An isoleucine near the end of a target helix was the landmark of this site, with both its side chain and its backbone within the binder's reach. The target was the bacterial UPF0251 protein C0613_03205, and the starting design was a helical minibinder of 63 residues. All structures and binding outcomes here came from computer prediction, not experiment.

Target sequence: MPRPKKKRCCKGTFAGKAFKPTQIPMDELTKTNLFDDEVEALRLCDVEGHTQEQAGRLMGVSRGTVQRILTSARKKTASAIVHGEALILTDS

Starting binder: MDEVDAAVEELFERLRGEVPERDARAYRRMMRRTLRYIEDNGLEPSIENASNFFSALFRILSS

The two are predicted to dock like this:
Amino acid sequence: MPRPKKKRCCKGTFAGKAFKPTQIPMDELTKTNLFDDEVEALRLCDVEGHTQEQAGRLMGVSRGTVQRILTSARKKTASAIVHGEALILTDS
Amino acid sequence: MDEVDAAVEELFERLRGEVPERDARAYRRMMRRTLRYIEDNGLEPSIENASNFFSALFRILSS
């Protein structure tokens, strides 16, 4: 049986916020959803320097799940920086 | 010459007034990892887009 998802230990939710180029109206931008777990994985691993295993314990998921989340998050971040896309923060 | 390191320093200089000094190491880590990922994938980052992204990200993570 799959285990219930554990609550994250980190404060806050990022829903309703966006990363976007400041000079282009939102209606004209390509938009990609960046989910709460993707932002959390970026924060734990890429900002705070935790290993994927440590992040998994903090997020209540396996290390392999953290790796999949990080891979998705990093691709979205890279695309936004390369192509000028908006990232919309969305509850997963 | 490491282009990623040069880009990180340029990016950090643009954001110097927006990043608390105590968080500078963590934010440079994120900047370096992101720009390294872009280079490893054969892509070229826009420094302007990166500045906007990291400014917004760091404000969100600090709130």
């Amino acid at each position: 049986m799959p285990r219930p998802k554990k609550k994250r230990c980190c404060k806050g939710t990022f829903a309703g916020k966006a990363f976007k180029p400041t000079q282009i109206p939102m209606d004209e931008l390509t938009k990609t959803n960046l989910f709460d777990d993707e932002v959390e994985a970026l924060r734990l691993c890429d900002v705070e320097g935790h290993t994927q295993e440590q992040a998994g314990r903090l997020m209540g998921v396996s290390r392999g799940t953290v790796q999949r989340i990080l891979t998705s998050a990093r691709k979205k971040t890279a695309s936004a920086i390369v192509h000028g896309e908006a990232l919309i923060l969305t509850d997963s | 010459m490491d282009e990623v390191d040069a880009a990180v320093e340029e990016l950090f200089e643009r954001l110097r007034g927006e990043v608390p000094e105590r968080d500078a190491r963590a934010y440079r880590r994120m900047m370096r990892r992101t720009l390294r990922y872009i280079e490893d994938n054969g892509l070229e980052p826009s420094i302007e887009n990166a500045s906007n992204f990291f400014s917004a990200l760091f404000r969100i993570l600090s709130s």

That isoleucine was target Ile81. The binder's second helix ran from target Asp46 and Val47 toward it, while the third helix reached across to the strands carrying target Phe19 and Leu89. Each mutant was compared with the parent sequence, meaning the best design up to that point.

## Mutant 1: Arg29 and Arg33

For p.Arg29Leu/p.Arg33Tyr, the predicted effect was strongly negative, and no reliable binding mode emerged. In the parent, Arg29 hydrogen-bonded to the backbone of target Val47, and Arg33 formed a salt bridge with target Asp46. Removing both positive charges beside that acid probably hurt, although their separate contributions were not resolved.

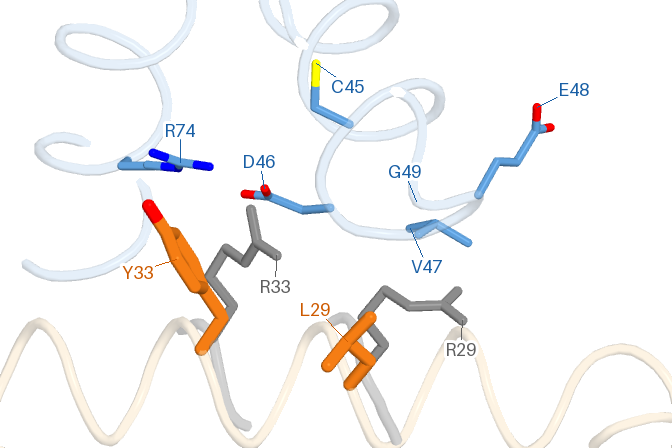
The p.Arg29Leu/p.Arg33Tyr edits overlaid on the parent's pose near target Asp46 and Val47, with old side chains gray, new ones orange and target residues blue. Throughout, dashed lines are the polar contacts of just the one model drawn; some don't hold up in repeat predictions, and the text doesn't count them.

## Mutant 2: Asn49

The p.Asn49Gln mutant was a poorer predicted binder. Glutamine still lay against target Ile81 and reached Gly84, but lost asparagine's hydrogen bond to the Ile81 backbone. One extra methylene may have carried the amide past its partner. Contacts with target Phe14 and Phe19 also slipped farther along the helix.

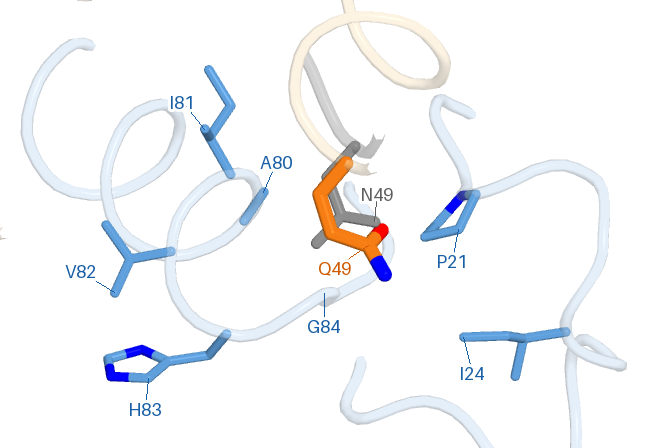
The p.Asn49Gln edit beside target Ile81 and Gly84.

## Mutant 3: Ile60

With p.Ile60Leu, predicted affinity was essentially unchanged, so the parent stayed. Isoleucine had touched target Phe14, Lys17, Phe19 and Leu89, whereas leucine kept only Phe14. The contacts did not explain why this cost so little.

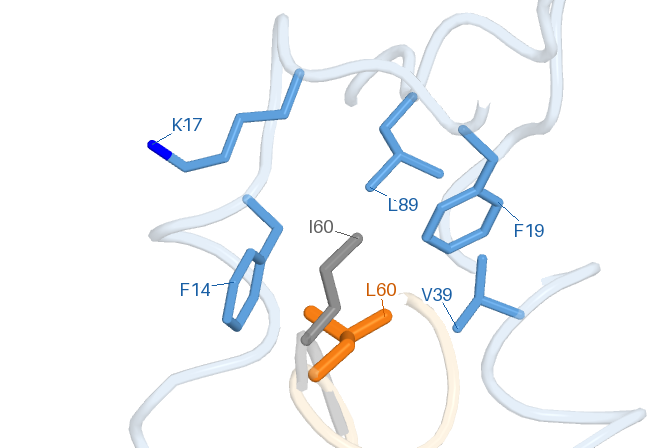
The p.Ile60Leu edit among target Phe14, Lys17, Phe19 and Leu89.

## Mutant 4: Asn52 and Ile60

The pair p.Asn52Thr/p.Ile60Asp was expected to reduce affinity. Thr52 gave up asparagine's contact with target Pro21 and only grazed Lys20 and Thr22. Asp60 gained a salt bridge to target Lys17 but left the surrounding hydrophobic residues. A charge on this oily patch was a plausible cause, though the edit at 52 could have contributed.

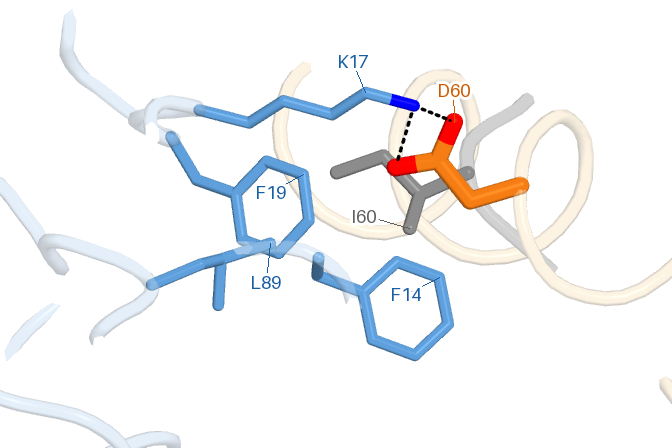
The p.Ile60Asp edit near target Lys17, Phe14 and Phe19.

## Mutant 5: Leu43

Predicted affinity fell sharply with p.Leu43Ile, and the binder could no longer be placed with confidence. Leu43 sat in the loop between the binding helices, against target Val82. Isoleucine is equally hydrophobic but branches closer to the backbone, so it may have distorted that loop.

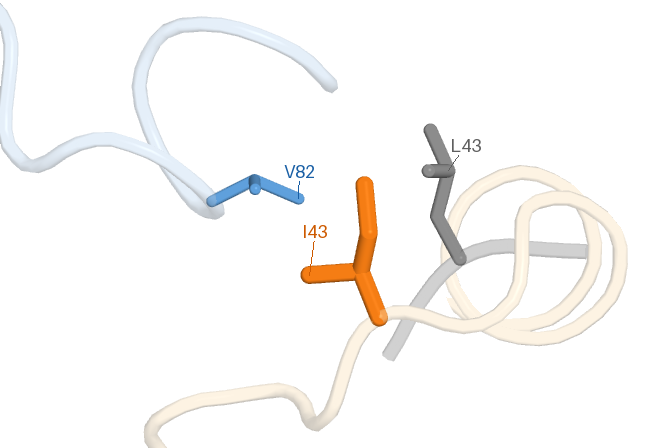
The p.Leu43Ile edit next to target Val82.

## Mutant 6: Glu48, Phe53 and Leu61

The combination p.Glu48Leu/p.Phe53Gly/p.Leu61Val gave a much poorer predicted binder with no dependable pose. Glu48 had only brushed the target, and Leu61 had rested on target Arg43. Phe53 had nestled among target Phe19, Thr77, Ile81 and Leu87. Glycine would empty that space and weaken the helix, making it the likeliest of the three suspects.

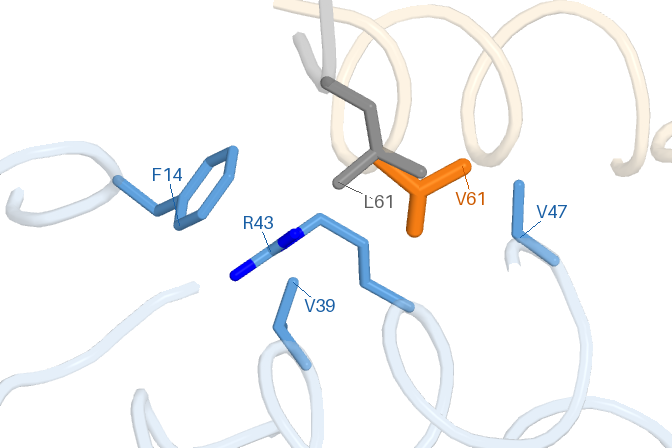
The p.Leu61Val edit near target Val39, Arg43 and Val47.

## Mutant 7: Met30 and Asn52

The predicted effect of p.Met30Phe/p.Asn52Ser was neutral, and neither edit was kept. Phe30 added target Leu42 to methionine's contacts with Asp46 and Val47, while position 52 switched from target Pro21 to Phe19. However, the backbone hydrogen bond at 30 disappeared and binder Arg29 lost some packing, so gains and losses may have cancelled.

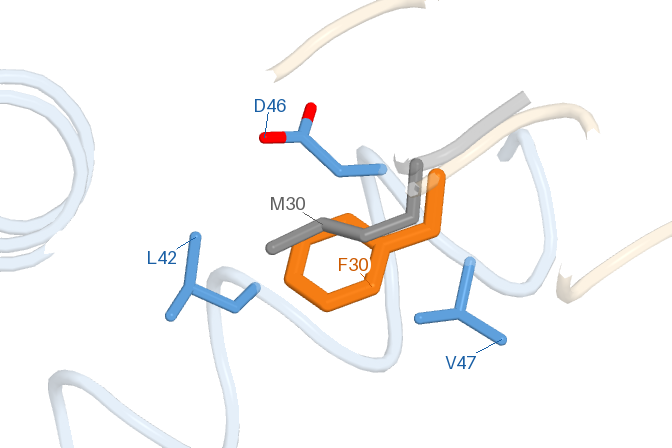
The p.Met30Phe edit against target Leu42, Asp46 and Val47.

## Mutant 8: Ala26, Thr34 and Leu43

Together, p.Ala26Phe/p.Thr34His/p.Leu43Tyr were expected to reduce affinity severely, leaving the pose uncertain. Ala26 had sat against target Val47, Thr34 just within reach of target Thr77 and Ile81, and Leu43 on target Val82. Three larger rings could have crowded the interface, but none could be blamed individually.

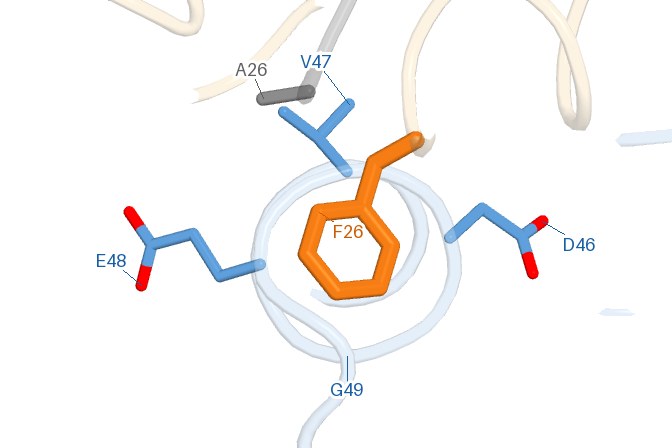
The p.Ala26Phe edit by target Asp46, Val47 and Glu48.

## Mutant 9: Asn49, Phe53 and Leu61

With p.Asn49Arg/p.Phe53Lys/p.Leu61Met, predicted affinity fell steeply and no convincing complex formed. The edits replaced the amide bonded to target Ile81, the ring beside it, and the leucine on target Arg43. Burying lysine in a hydrophobic pocket would be costly, though the other edits clouded that reading.

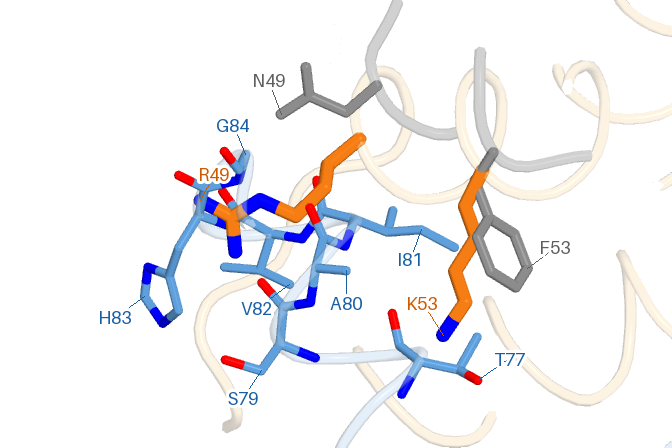
The p.Phe53Lys and p.Asn49Arg edits overlaid on the parent's pose around target Thr77 and Ile81.

## Mutant 10: Met30 and Ala56

The p.Met30Phe/p.Ala56Phe mutant was a better predicted binder and became the parent sequence. Phe30 stayed on target Asp46 and Val47. Alanine at 56 had reached only target Phe19, but phenylalanine also covered Lys17, Ala18 and Leu89, at the price of a few contacts elsewhere. Since Phe30 had appeared in the neutral mutant 7, the broader coverage of the strands was the likelier explanation, though neither edit was tried alone.

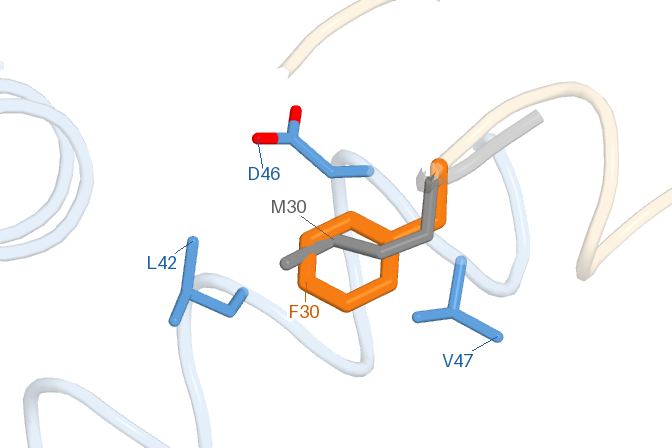
The p.Met30Phe edit near target Leu42, Asp46 and Val47.

## Mutant 11: Ala26, Asn52 and Leu61

For p.Ala26Ser/p.Asn52Asp/p.Leu61Phe, the predicted effect was positive, and all three edits were carried forward. Ser26 added a hydrogen bond to the target Val47 backbone while remaining small. Asp52 stayed on target Phe19, without the bond to Thr22 that asparagine made in this parent. Phe61 extended from target Arg43 onto Val39 and Val47. Both the hydroxyl and the larger ring looked useful, but the credit could not be divided.

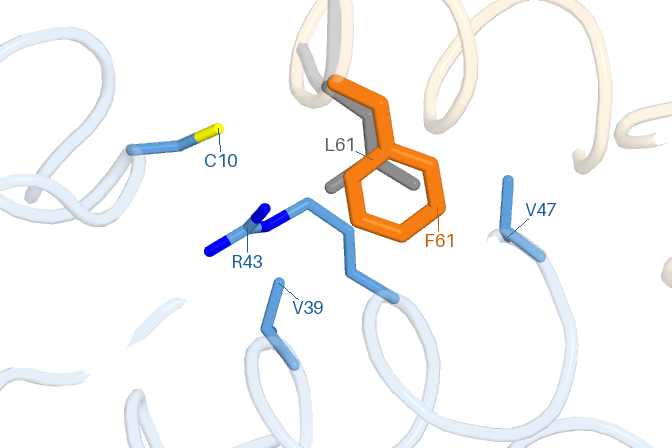
The p.Leu61Phe edit facing target Val39, Arg43 and Val47.

## Mutant 12: Leu57

Predicted affinity rose with p.Leu57Phe, which joined the parent sequence. Leu57 had initially touched target Phe19 but by now had no consistent partner. Phenylalanine reached target Leu34, and this hydrophobic contact apparently outweighed the loss of packing between binder Phe30 and target Leu42, and between binder Ala50 and target Ile81.

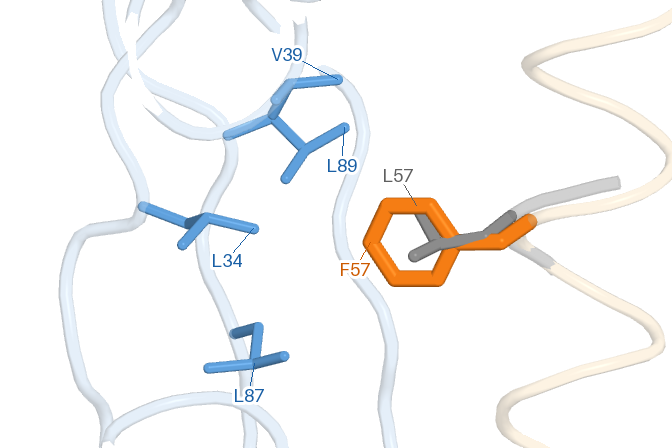
The p.Leu57Phe edit near target Leu34, Val39, Leu87 and Leu89.

## Mutant 13: Phe56

On its own, p.Phe56Asn made a far poorer predicted binder. Asparagine retained target Phe19 but let go of Lys17, Ala18 and Leu89. Neighbouring binder residues moved onto Phe19, while Phe57 lost target Leu34 and Phe61 lost target Val47. The large ring at 56 therefore seemed both to cover the strands and to keep the helix seated.

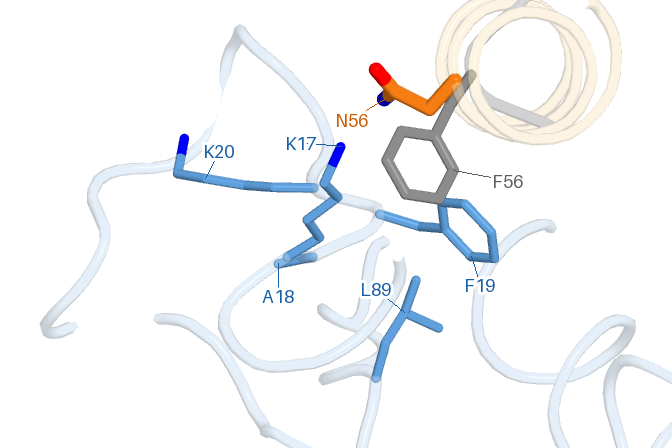
The p.Phe56Asn edit over target Lys17, Ala18, Phe19 and Leu89.

## Mutant 14: Tyr37, Leu43 and Phe57

The predicted effect of p.Tyr37Phe/p.Leu43Trp/p.Phe57Val was negative. Phe37 preserved tyrosine's contacts with target Arg74, Lys75 and Ala78, and Trp43 added target Ala78 to Val82. However, Val57 fell short of target Leu34, and binder Ser46 lost its backbone hydrogen bond to target Ile81. Shortening 57 was a reasonable suspect, as was extra bulk in the loop.

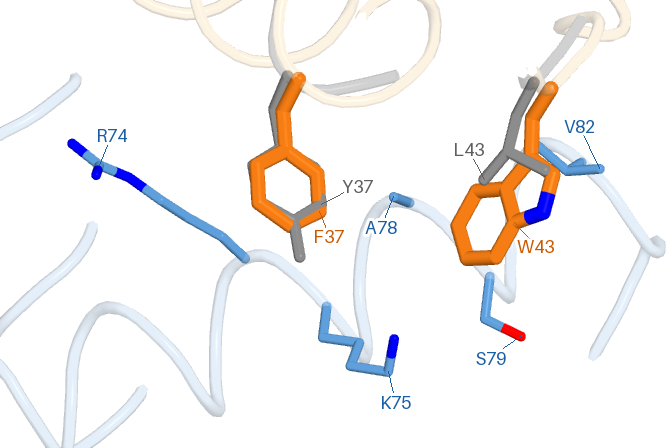
The p.Tyr37Phe and p.Leu43Trp edits along target Arg74, Lys75, Ala78 and Val82.

## Mutant 15: Arg29, Ile38 and Phe56

The edits p.Arg29Asn/p.Ile38Tyr/p.Phe56Val were expected to reduce affinity greatly, and no trustworthy pose remained. They shortened the arginine bonded to target Val47, enlarged the residue against target Ala78, Ile81 and Val82, and removed the ring over the strands. That last change echoed mutant 13, but any of them might have mattered.

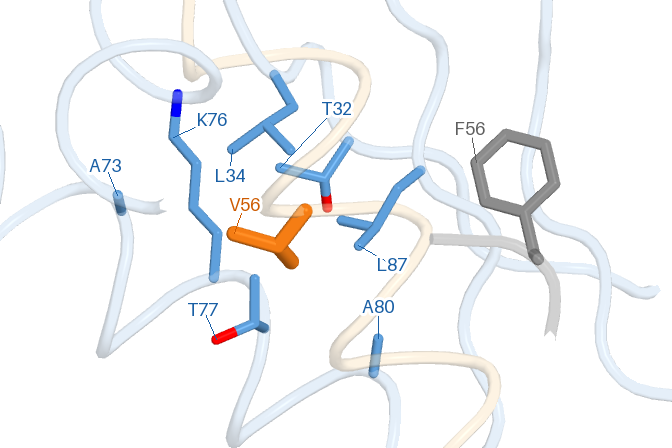
The p.Phe56Val edit overlaid on the parent's pose, with target Leu34, Thr77 and Leu87 drawn.

## Mutant 16: Ser62

Predicted affinity held level with p.Ser62Asn, and the parent was retained. Neither residue made lasting contact from this spot near the binder's C terminus. The backbone bond between binder Ser46 and target Ile81 dropped out without an evident penalty.

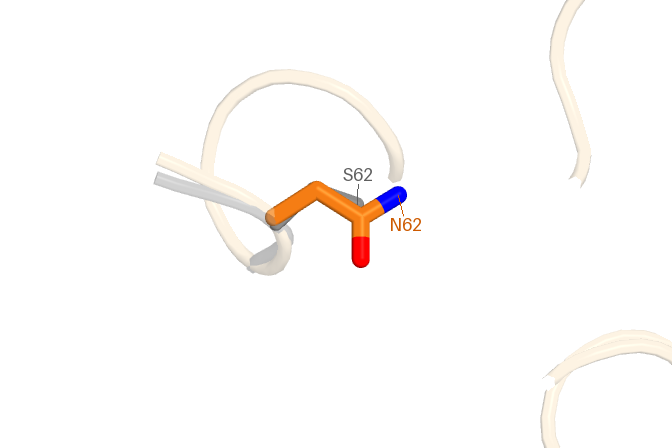
The p.Ser62Asn edit, with no target residue close enough to draw.

## Mutant 17: Asp23 and Ser62

The p.Asp23Glu/p.Ser62Asn mutant was a comparable predicted binder and was not adopted. Position 23, in the second helix, kept its charge, and neither position engaged the target before or after.

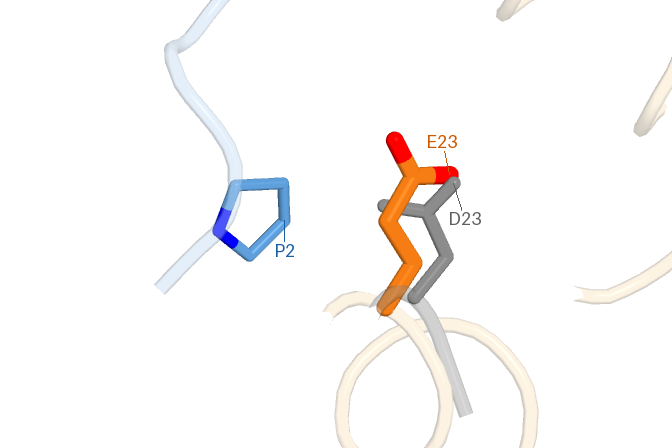
The p.Asp23Glu edit with target Pro2.

## Mutant 18: Gly42, Ser62 and Ser63

For p.Gly42Tyr/p.Ser62Asn/p.Ser63Gln, the predicted effect was negligible, leaving the parent in place. Like the residues they replaced, all three stayed off the interface. Even a bulky tyrosine beside binder Leu43 found no target partner.

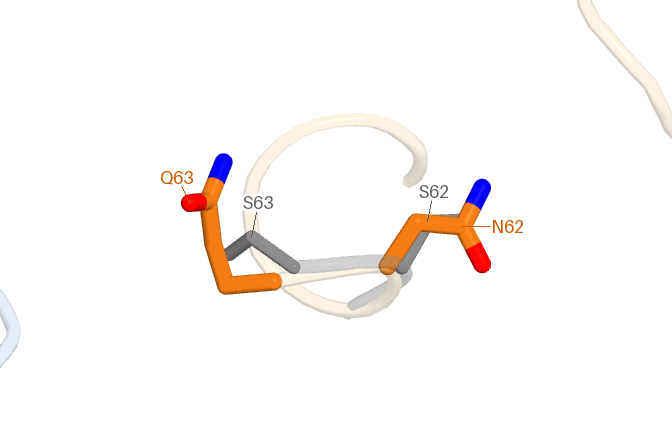
The p.Ser63Gln and p.Ser62Asn edits, with no target residue near enough to show.

## Mutant 19: Ser62 and Ser63

The pair p.Ser62Asn/p.Ser63Gln was expected to leave affinity about the same and was not kept. Swapping serines for longer polar side chains gave the binder's tail no stable hold on the target.

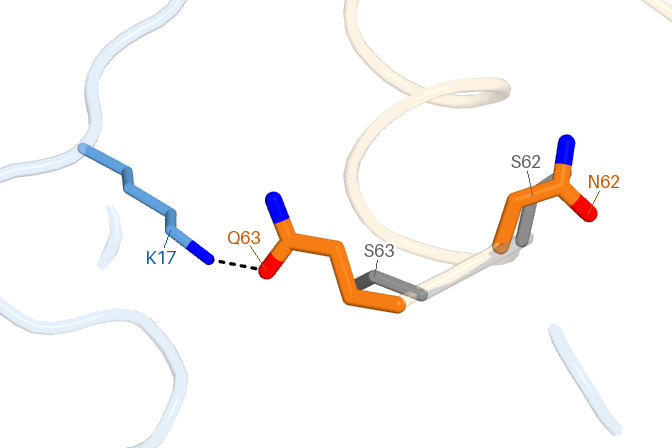
The p.Ser63Gln and p.Ser62Asn edits with target Lys17.

## What the predictions favored

The best design was mutant 12, a far better predicted binder than the start, with a confidently modelled interface. It carried p.Ala26Ser/p.Met30Phe/p.Asn52Asp/p.Ala56Phe/p.Leu57Phe/p.Leu61Phe.

Final binder: MDEVDAAVEELFERLRGEVPERDARSYRRFMRRTLRYIEDNGLEPSIENASDFFSFFFRIFSS

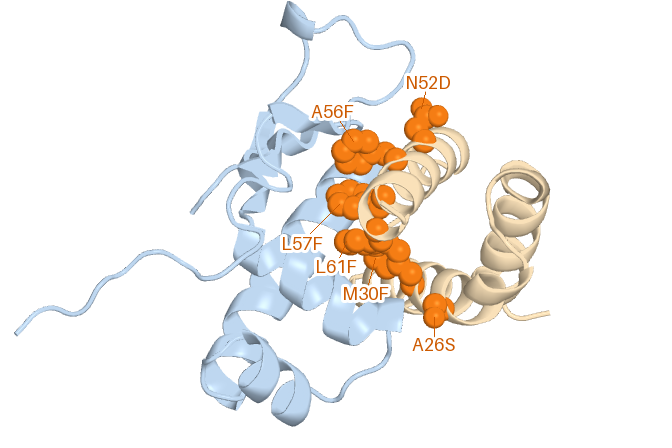
The whole final complex, with the target pale blue, the binder pale orange and side chains that differ from the start as orange spheres.

Above all, the predictions favored an aromatic face on the binder's third helix. Phe53 sat between target Phe19 and Ile81, Phe56 covered the strands, Phe57 reached target Leu34, and Phe61 lay on target Val39, Arg43 and Val47. Single edits supported the rings at 56 and 57 most directly. Position 60 accepted either isoleucine or leucine.

Around target Ile81 and Val82, the preference was for exact shape: the short amide of binder Asn49 and leucine at 43, with Ile38 and Tyr37 along the same target helix. Near target Asp46 and Val47, the best design kept Arg29 and Arg33 for hydrogen bonding and charge pairing, alongside a small Ser26 and a hydrophobic Phe30. Its Asp52 hydrogen-bonded to target Thr22.

The changes to avoid were glutamine at 49, isoleucine at 43, asparagine at 56 and replacing both arginines. Combined edits also argued, less directly, against small or charged residues on the hydrophobic face. The edits tried at binder positions 23, 42, 62 and 63 offered no predicted gain.